A phenylalanine projecting from a helix marked the binding site on the target, a thiol-disulfide isomerase from the FCB group. The binder was an antibody Fv. All structures and binding effects described here were model predictions, and experiments might show otherwise.

Target sequence: MVLFFSVSLLGCKSTSDNLSWKENLDEALKTAQLENKTVLVNFTGSDWCIWCKRLNEEVFSKPEFAEYAEKNLVLVKIDFPREKEQTQETKFYNQQLAAQYKIEGYPTIVLLRKDGSQLGVTGYQEGGATSYVQHLQSFK

Starting design: VH: EVQLQQSGAELVKPGASVKISCKASGYDFTDYYMNWVKQSRGKSLEWIGYIRPFPGLANYNQRFKGKATLTVDKSSSTAYIQLNSLTSEDSAVYYCARFDLREPTAMAYWGQGTSVTVSS VL: DIVMTQTTSSLSASLGDRVTISCRASQDIDDFLNWYQQKPDGTVKLLLYYTDRLQSGVPSRFSGSGSGTDYSLTISNLEPEDIATYYCQQLYNLVMTFGGGTKLEIK

Predicted complex (target, then binder):
């Protein structure tokens, strides 16, 4: 008798696979205020941007980032695909946000305080997830 | 019913400042942005900027940076535009309009307009 | 800034007529174009959004078309209440710009 015990339910899935990436910044800011968290906005090109894919693989998919994010961040993904379809509503929203934050390249990571003020702007960094978390923490 | 009620007409002297209000009702004020639009006599409409009532951050047309300041008072569901260092070129009607970034309708609801006249 | 051009600044038509108002953008705006009606008293009302979508409460005699840089508003079966100035607006860029307006008079 093999018990598929709580251990496989508790430990089998990467927390990075279950991270909640919102698509609505205004909703994220309300959540950040209630939960006393920082907002991380990822302006990305999910199906063409090489550095965006590296950032995902080396950082956002890693348990070290997931642990930090669950306690400290509300995550927002603002995507600019080339092949994947988007609704007109999503295209409009994402374009207006890119204009608002003056996004000139991808990936661009915008950190916002819970009051919506800009804490910092960054992008891809070498060194993996633990180093990237320390990099994010360096913004005051 | 969504309503945007603006403050009354202003007659002001050059060099002064003026503050126009736009009181919103019929919706959750913090869920939508507020736009401001200028229309000079005999001219088209010009977008000034918009403000997020939460958290109170604004985004401006570069042409109006330094001229206009957008603010909100969430407790009274009121948006404001302040115009500084007024000249005759600031004489216009100023409109508030609700802005919904999530919907392509975007600017479906407008205030009635506030006339500002700058004269000596 | 994206320049929006309405080459016809005014036009006159009879009740029951069908009129078309043109709007040209200085670049492709990906159908992010709205139409507004401004009555003589200054009241501004959204008619159409995203090129061809009719705003709630707007009569079906108003319709829109276009793509890329060229857009139009059509009013069929003109009624007296249609006396107004009509503005296009692009919402593609942050600095949302308006056309110069087309004043419609009914004779």
């Amino acid at each position: 008798m093999v018990l598929f015990f709580s251990v496989s339910l508790l430990g089998c899935k990467s927390t990075s696979d279950n991270l909640s990436w919102k698509e609505n910044l205004d909703e994220a800011l309300k959540t950040a205020q209630l939960e006393n968290k920082t907002v991380l906005v990822n302006f990305t090109g999910s199906d063409w941007c090489i550095w965006c894919k590296r950032l995902n693989e080396e950082v956002f998919s890693k348990p070290e980032f997931a642990e930090y994010a669950e306690k400290n961040l509300v995550l927002v993904k603002i995507d600019f695909p080339r092949e994947k379809e988007q609704t007109q509503e999503t295209k409009f929203y994402n374009q207006q946000l890119a204009a608002q934050y003056k996004i000139e390249g991808y990936p661009t990571i915008v950190l916002l305080r819970k009051d919506g003020s800009q804490l910092g702007v960054t992008g891809y960094q070498e060194g993996g997830a633990t180093s990237y978390v320390q990099h994010l923490q360096s913004f005051k | 019913e969504v309503q945007l009620q603006q403050s009354g007409a202003e007659l002001v002297k050059p060099g002064a400042s003026v503050k126009i209000s736009c009181k919103a009702s019929g919706y959750d004020f913090t869920d939508y942005y507020m736009n401001w639009v200028k229309q000079s006599r005999g001219k088209s409409l010009e977008w000034i900027g918009y403000i997020r009532p939460f958290p109170g951050l604004a985004n401006y047309n570069q042409r109006f940076k330094g001229k206009a300041t957008l603010t909100v008072d969430k407790s009274s569901s009121t948006a404001y535009i302040q115009l500084n260092s007024l000249t005759s070129e600031d004489s216009a009607v100023y409109y508030c309009a609700r802005f919904d970034l999530r919907e392509p309708t975007a600017m479906a609801y407008w205030g009635q307009g506030t006339s500002v006249t700058v004269s000596s | 800034d994206i320049v929006m051009t309405q080459t016809t600044s005014s036009l006159s038509a009879s009740l029951g007529d069908r009129v078309t108002i043109s709007c040209r953008a200085s670049q492709d705006i990906d159908d992010f174009l709205n139409w507004y009606q401004q009555k003589p008293d200054g009241t501004v009302k959204l008619l159409l959004y995203y090129t061809d979508r009719l705003q709630s409460g707007v009569p079906s005699r108003f319709s829109g078309s276009g793509s890329g840089t060229d857009y139009s508003l059509t009013i069929s079966n003109l009624e007296p209440e249609d006396i107004a100035t009509y503005y296009c607006q692009q919402l593609y860029n942050l600095v949302m710009t308006f056309g110069g307006g087309t004043k419609l008079e009914i004779k």

Numbering runs sequentially along each chain. Binder residues are marked heavy or light, and unmarked residues belong to the target. Initially, heavy Phe99, light Phe32 and light Leu91 surrounded that phenylalanine, Phe92, while Asp26, Lys30 and Lys91 formed salt bridges with the binder. Each variant was built on and compared with the best design so far, called the reference.

The first variant combined heavy D100E and light F32Y. Heavy Asp100 had no stable target contact, whereas light Phe32 lay against Lys91 and Phe92. With these swaps, the binder was predicted to underperform the reference. It could not be placed confidently, so contacts offered no explanation.

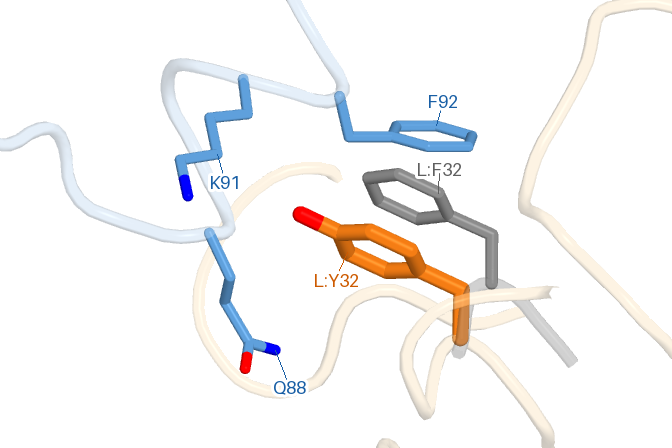
Light F32Y is shown with the old side chain gray, the new one orange, and target Gln88, Lys91 and Phe92 blue. Throughout, dashed lines are the polar contacts of just the one model drawn; the text counts only contacts that most of the models share.

Heavy E103S and P104M replaced a glutamate close to Glu89 and a proline with no steady partner. The pair was predicted to favor complex formation and was kept. Heavy Ser103 grazed Phe92, and heavy Met104 packed against Gln88, Glu89 and Phe92. Relief of charge repulsion and added packing could each have contributed.

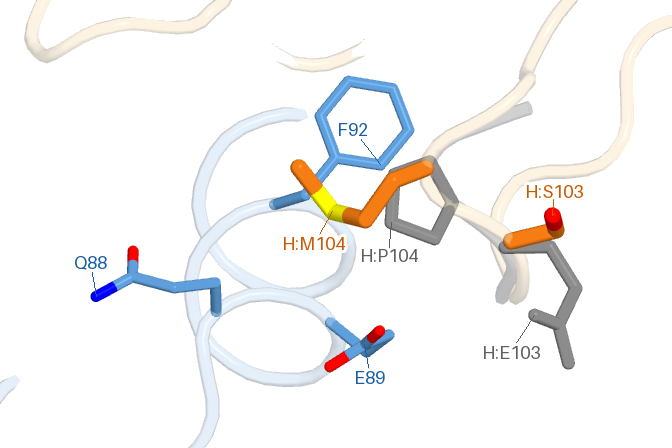
Heavy P104M and E103S are shown with Gln88, Glu89 and Phe92.

Heavy P55T changed a proline resting on the target loop at Asp115 and Gly116. The swap improved computed binding and was carried forward. Threonine touched the same residues, so the contacts did not explain the gain.

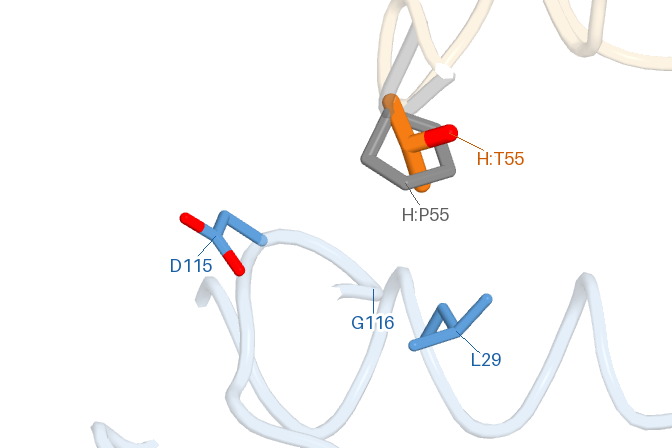
Heavy P55T is shown with Leu29, Asp115 and Gly116.

Heavy R102K and light M96Y altered an arginine lying on Tyr93 and a methionine that scarcely reached Gln96. This variant was predicted to outbind the reference and replaced it. The lysine stayed on Tyr93, the tyrosine hydrogen-bonded to Gln96, and heavy Tyr50 gained packing on Gln100, although some packing elsewhere was lost. A polar partner for the Gln96 amide may have helped, but neither swap was tested alone.

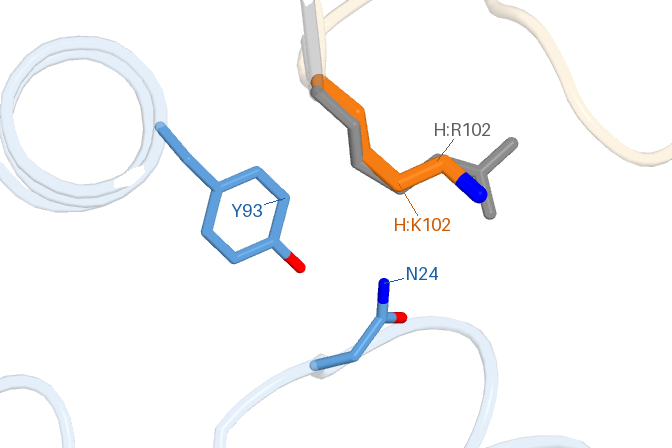
Heavy R102K is shown with Asn24 and Tyr93.

Heavy S103E and light L91H replaced the serine grazing Phe92 and a leucine with a backbone hydrogen bond to Gln96. Together they were predicted to strongly disfavor complex formation. The histidine packed against Phe92 without that bond, and the glutamate brushed Glu89. The missing bond and renewed repulsion were both plausible causes.

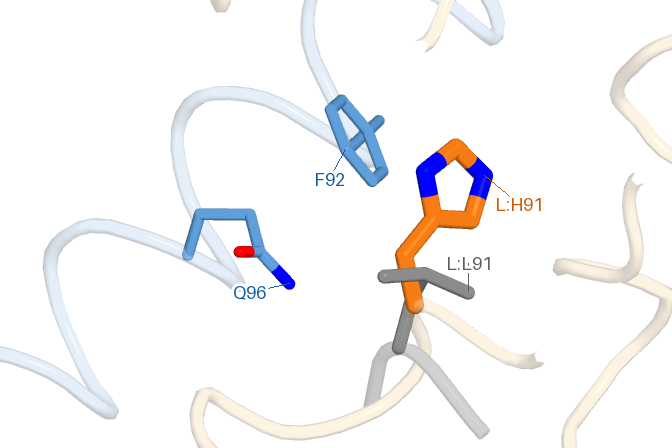
Light L91H is shown with Phe92 and Gln96.

Heavy S103V changed the same serine, while light D30W replaced an aspartate salt-bridged to Lys91. The result was a decline in modelled binding. Valine still only skimmed Phe92, tryptophan found no lasting contact, and heavy Tyr50 lost a hydrogen bond to Gln100. The variant probably gave up polar contacts without compensating packing.

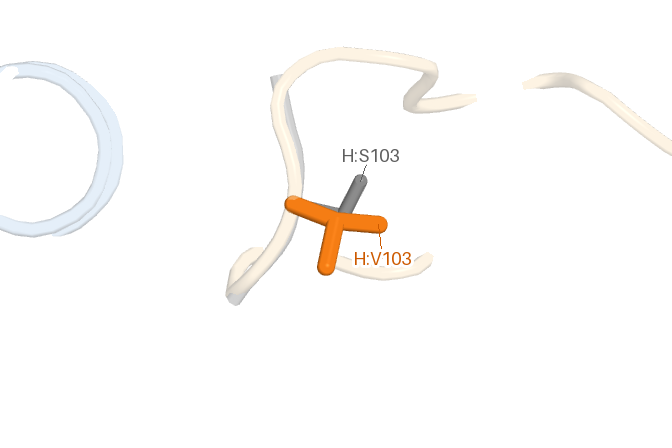
Heavy S103V is shown with no target residue near enough to draw.

Heavy R52F and K102R changed an arginine salt-bridged to Asp26 and the lysine on Tyr93. With both in place, the binder was predicted to roughly match the reference, which was retained. Heavy Phe52 packed against Asp26, while heavy Arg102 took over the salt bridge and still touched Tyr93. Asp26 apparently could accept its positive partner from either loop.

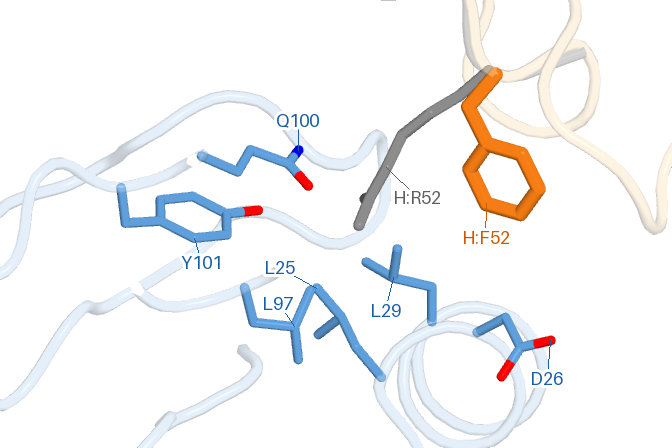
Heavy R52F is shown with target residues including Asp26, Leu29 and Gln100.

Heavy F99Y and light Y92H altered rings that contacted Phe92 and Gln96 in the first case and Gln95 in the second. The pair was predicted to disfavor complex formation. Heavy Tyr99 stayed on Phe92, and both new side chains exchanged packing on their glutamines for hydrogen bonds. Heavy Tyr50 also lost contact with Gln100. The new bonds, which compete with water, may not have repaid these losses.

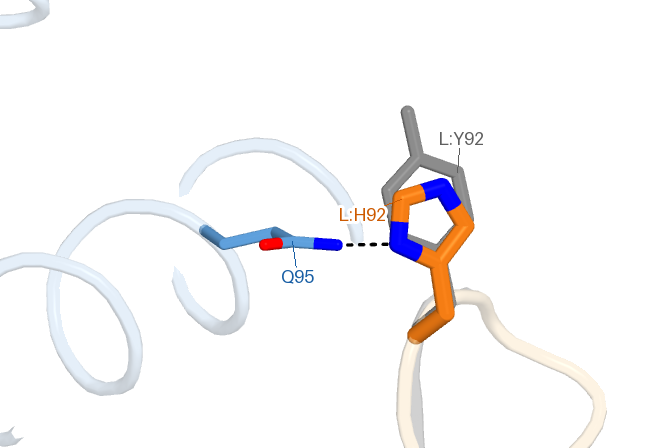
Light Y92H is shown with Gln95.

Heavy D100T and light F32I replaced an aspartate at the edge of Phe92 and a ring spanning Lys91, Phe92 and Gln95. They brought a large decline in predicted binding. Threonine made no stable contact, and isoleucine reached only Phe92. A branched side chain probably covered this helix less well than a flat ring, although the heavy swap may also have mattered.

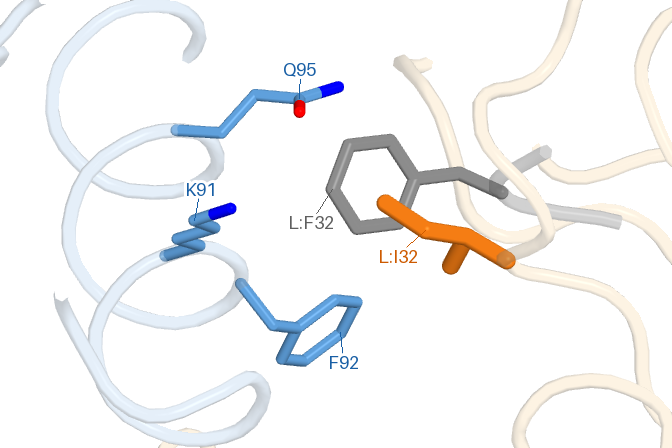
Light F32I is shown with Lys91, Phe92 and Gln95.

Light F32P changed only that ring over Lys91, Phe92 and Gln95. The binder was predicted to fall far short of the reference. Proline held no steady contact and the pose shifted, suggesting that the ring helped seat the antibody, though proline could also have distorted the loop.

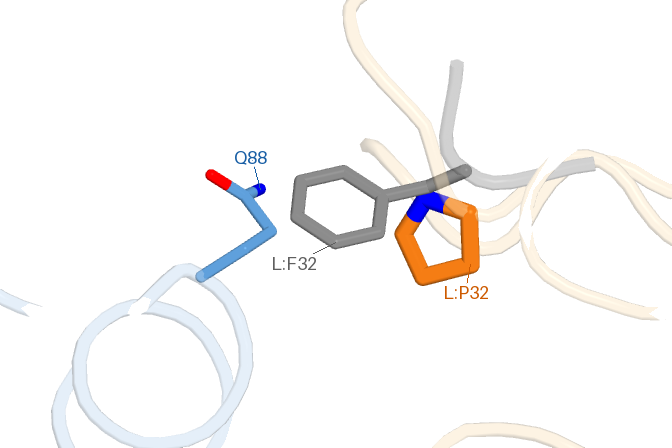
Light F32P is shown with Gln88, the old binder overlaid on the new pose.

Heavy L57F and M104F replaced a leucine on Gly116 and Ser117 and the methionine on Gln88, Glu89 and Phe92. In the model, they strongly disfavored complex formation. Heavy Phe57 kept only Ser117, while heavy Phe104 retained the methionine's partners. Rigid rings may have fitted poorly, but the contacts hardly explained so large a loss.

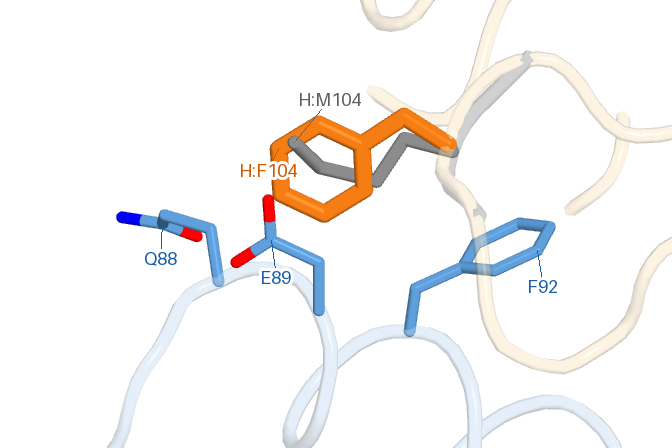
Heavy M104F is shown with Gln88, Glu89 and Phe92.

Heavy L57R and K102R changed the same leucine and the lysine on Tyr93. They produced no appreciable shift in computed binding and were not adopted. Each arginine preserved its predecessor's contacts, perhaps through its flexible aliphatic stem.

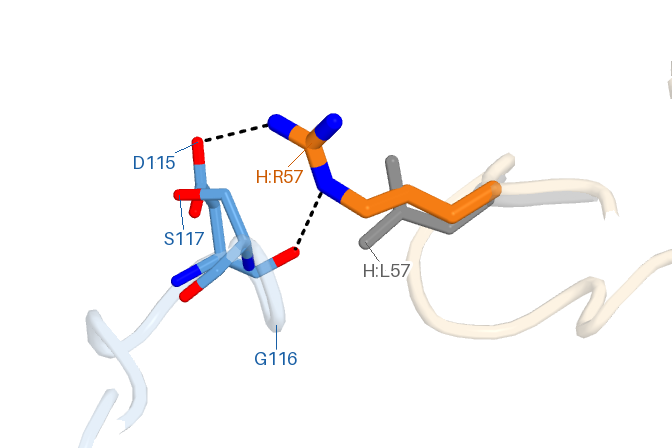
Heavy L57R is shown with Asp115, Gly116 and Ser117.

Heavy L57E and light L91Q replaced the leucine on Gly116 and Ser117 and the leucine bonded to Gln96. This binder was predicted to underperform the reference. Glutamine kept the backbone bond and packed against Phe92, but glutamate only brushed Tyr101 and Gly116. Weaker loop packing or a polar amide beside Phe92 could have been responsible.

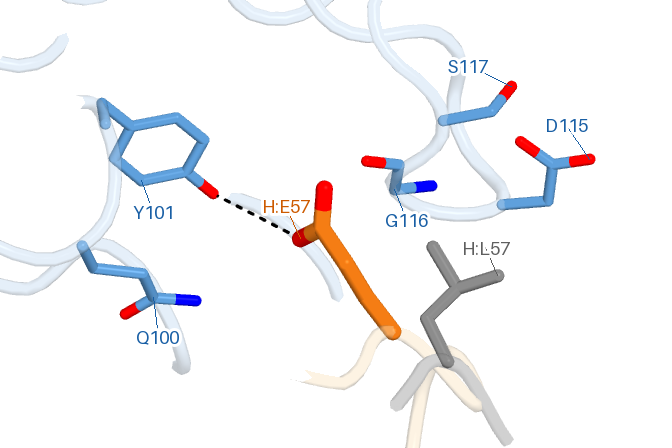
Heavy L57E is shown with target residues including Tyr101, Gly116 and Ser117.

Heavy F54Q and light L94Y changed a ring lying across Leu29, Lys30 and Gln33 and a leucine on Ala99. The swaps were predicted to sharply disfavor complex formation. Tyrosine maintained the Ala99 contact, whereas glutamine merely grazed Asp26, Leu29 and Lys30. Lost hydrophobic cover on this helix was a likely cause, though it was not isolated.

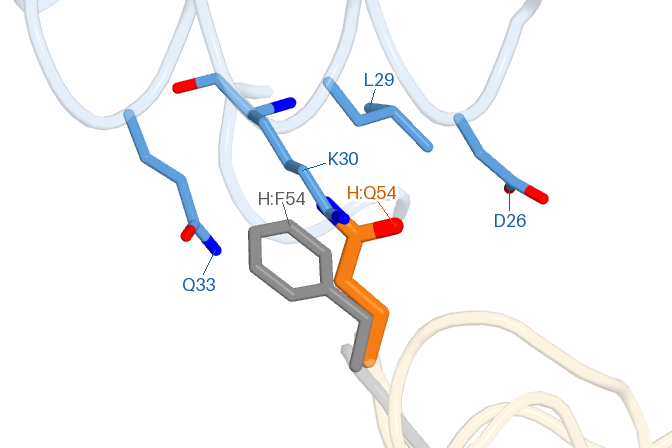
Heavy F54Q is shown with Asp26, Leu29, Lys30 and Gln33.

Heavy R52F and L101R replaced the arginine paired with Asp26 and a leucine against Tyr93 and Gln96. They improved predicted binding, and the variant became the reference. Heavy Phe52 lay against Asp26, while heavy Arg101 salt-bridged to it, packed against Tyr93 and hydrogen-bonded to Gln100, which heavy Tyr33 and heavy Tyr50 released. Because heavy R52F had been about neutral alongside heavy K102R, heavy position 101 seemed the better place for the compensating arginine.

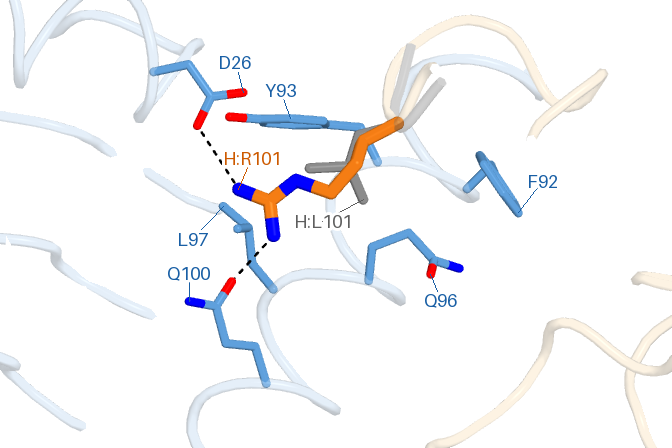
Heavy L101R is shown with target residues including Asp26, Tyr93 and Gln100.

That variant was the best overall, with a confidently modelled interface and far better predicted binding than the start. It carried heavy R52F, P55T, L101R, R102K, E103S and P104M, together with light M96Y.

Final design: VH: EVQLQQSGAELVKPGASVKISCKASGYDFTDYYMNWVKQSRGKSLEWIGYIFPFTGLANYNQRFKGKATLTVDKSSSTAYIQLNSLTSEDSAVYYCARFDRKSMTAMAYWGQGTSVTVSS VL: DIVMTQTTSSLSASLGDRVTISCRASQDIDDFLNWYQQKPDGTVKLLLYYTDRLQSGVPSRFSGSGSGTDYSLTISNLEPEDIATYYCQQLYNLVYTFGGGTKLEIK

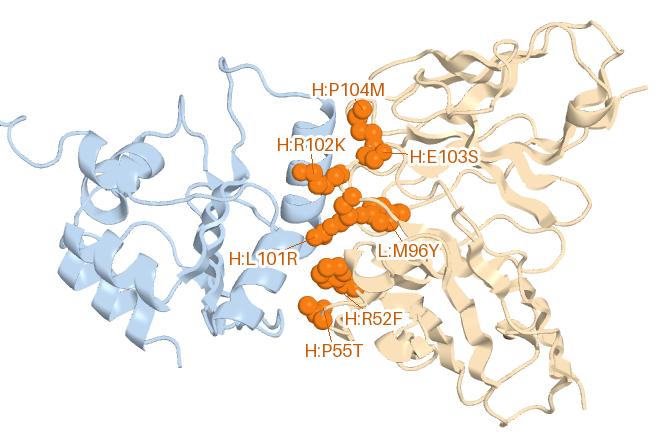
The final complex is shown with the target pale blue, the binder pale orange and the changed side chains as orange spheres.

Overall, the predictions favored a hydrophobic enclosure for Phe92, with rings at light 32 and heavy 99, leucine at light 91 and flexible methionine at heavy 104. Along the same helix, they favored tyrosines at light 92 and 96, to pack against Gln95 and hydrogen-bond to Gln96. Across Leu29, Lys30 and Gln33 they favored heavy Phe54, with heavy Asp31 pairing with Lys30. Asp26 was best served by heavy Arg101 combined with heavy Phe52, and the Asp115 loop by heavy Thr55 and either leucine or arginine at heavy 57. Although most of the evidence came from paired swaps, the predictions argued against acids at heavy 103 or 57, rings at heavy 57 and 104 together, more polar side chains around Phe92, tryptophan in place of light Asp30, and removing the ring at light 32 or heavy 54.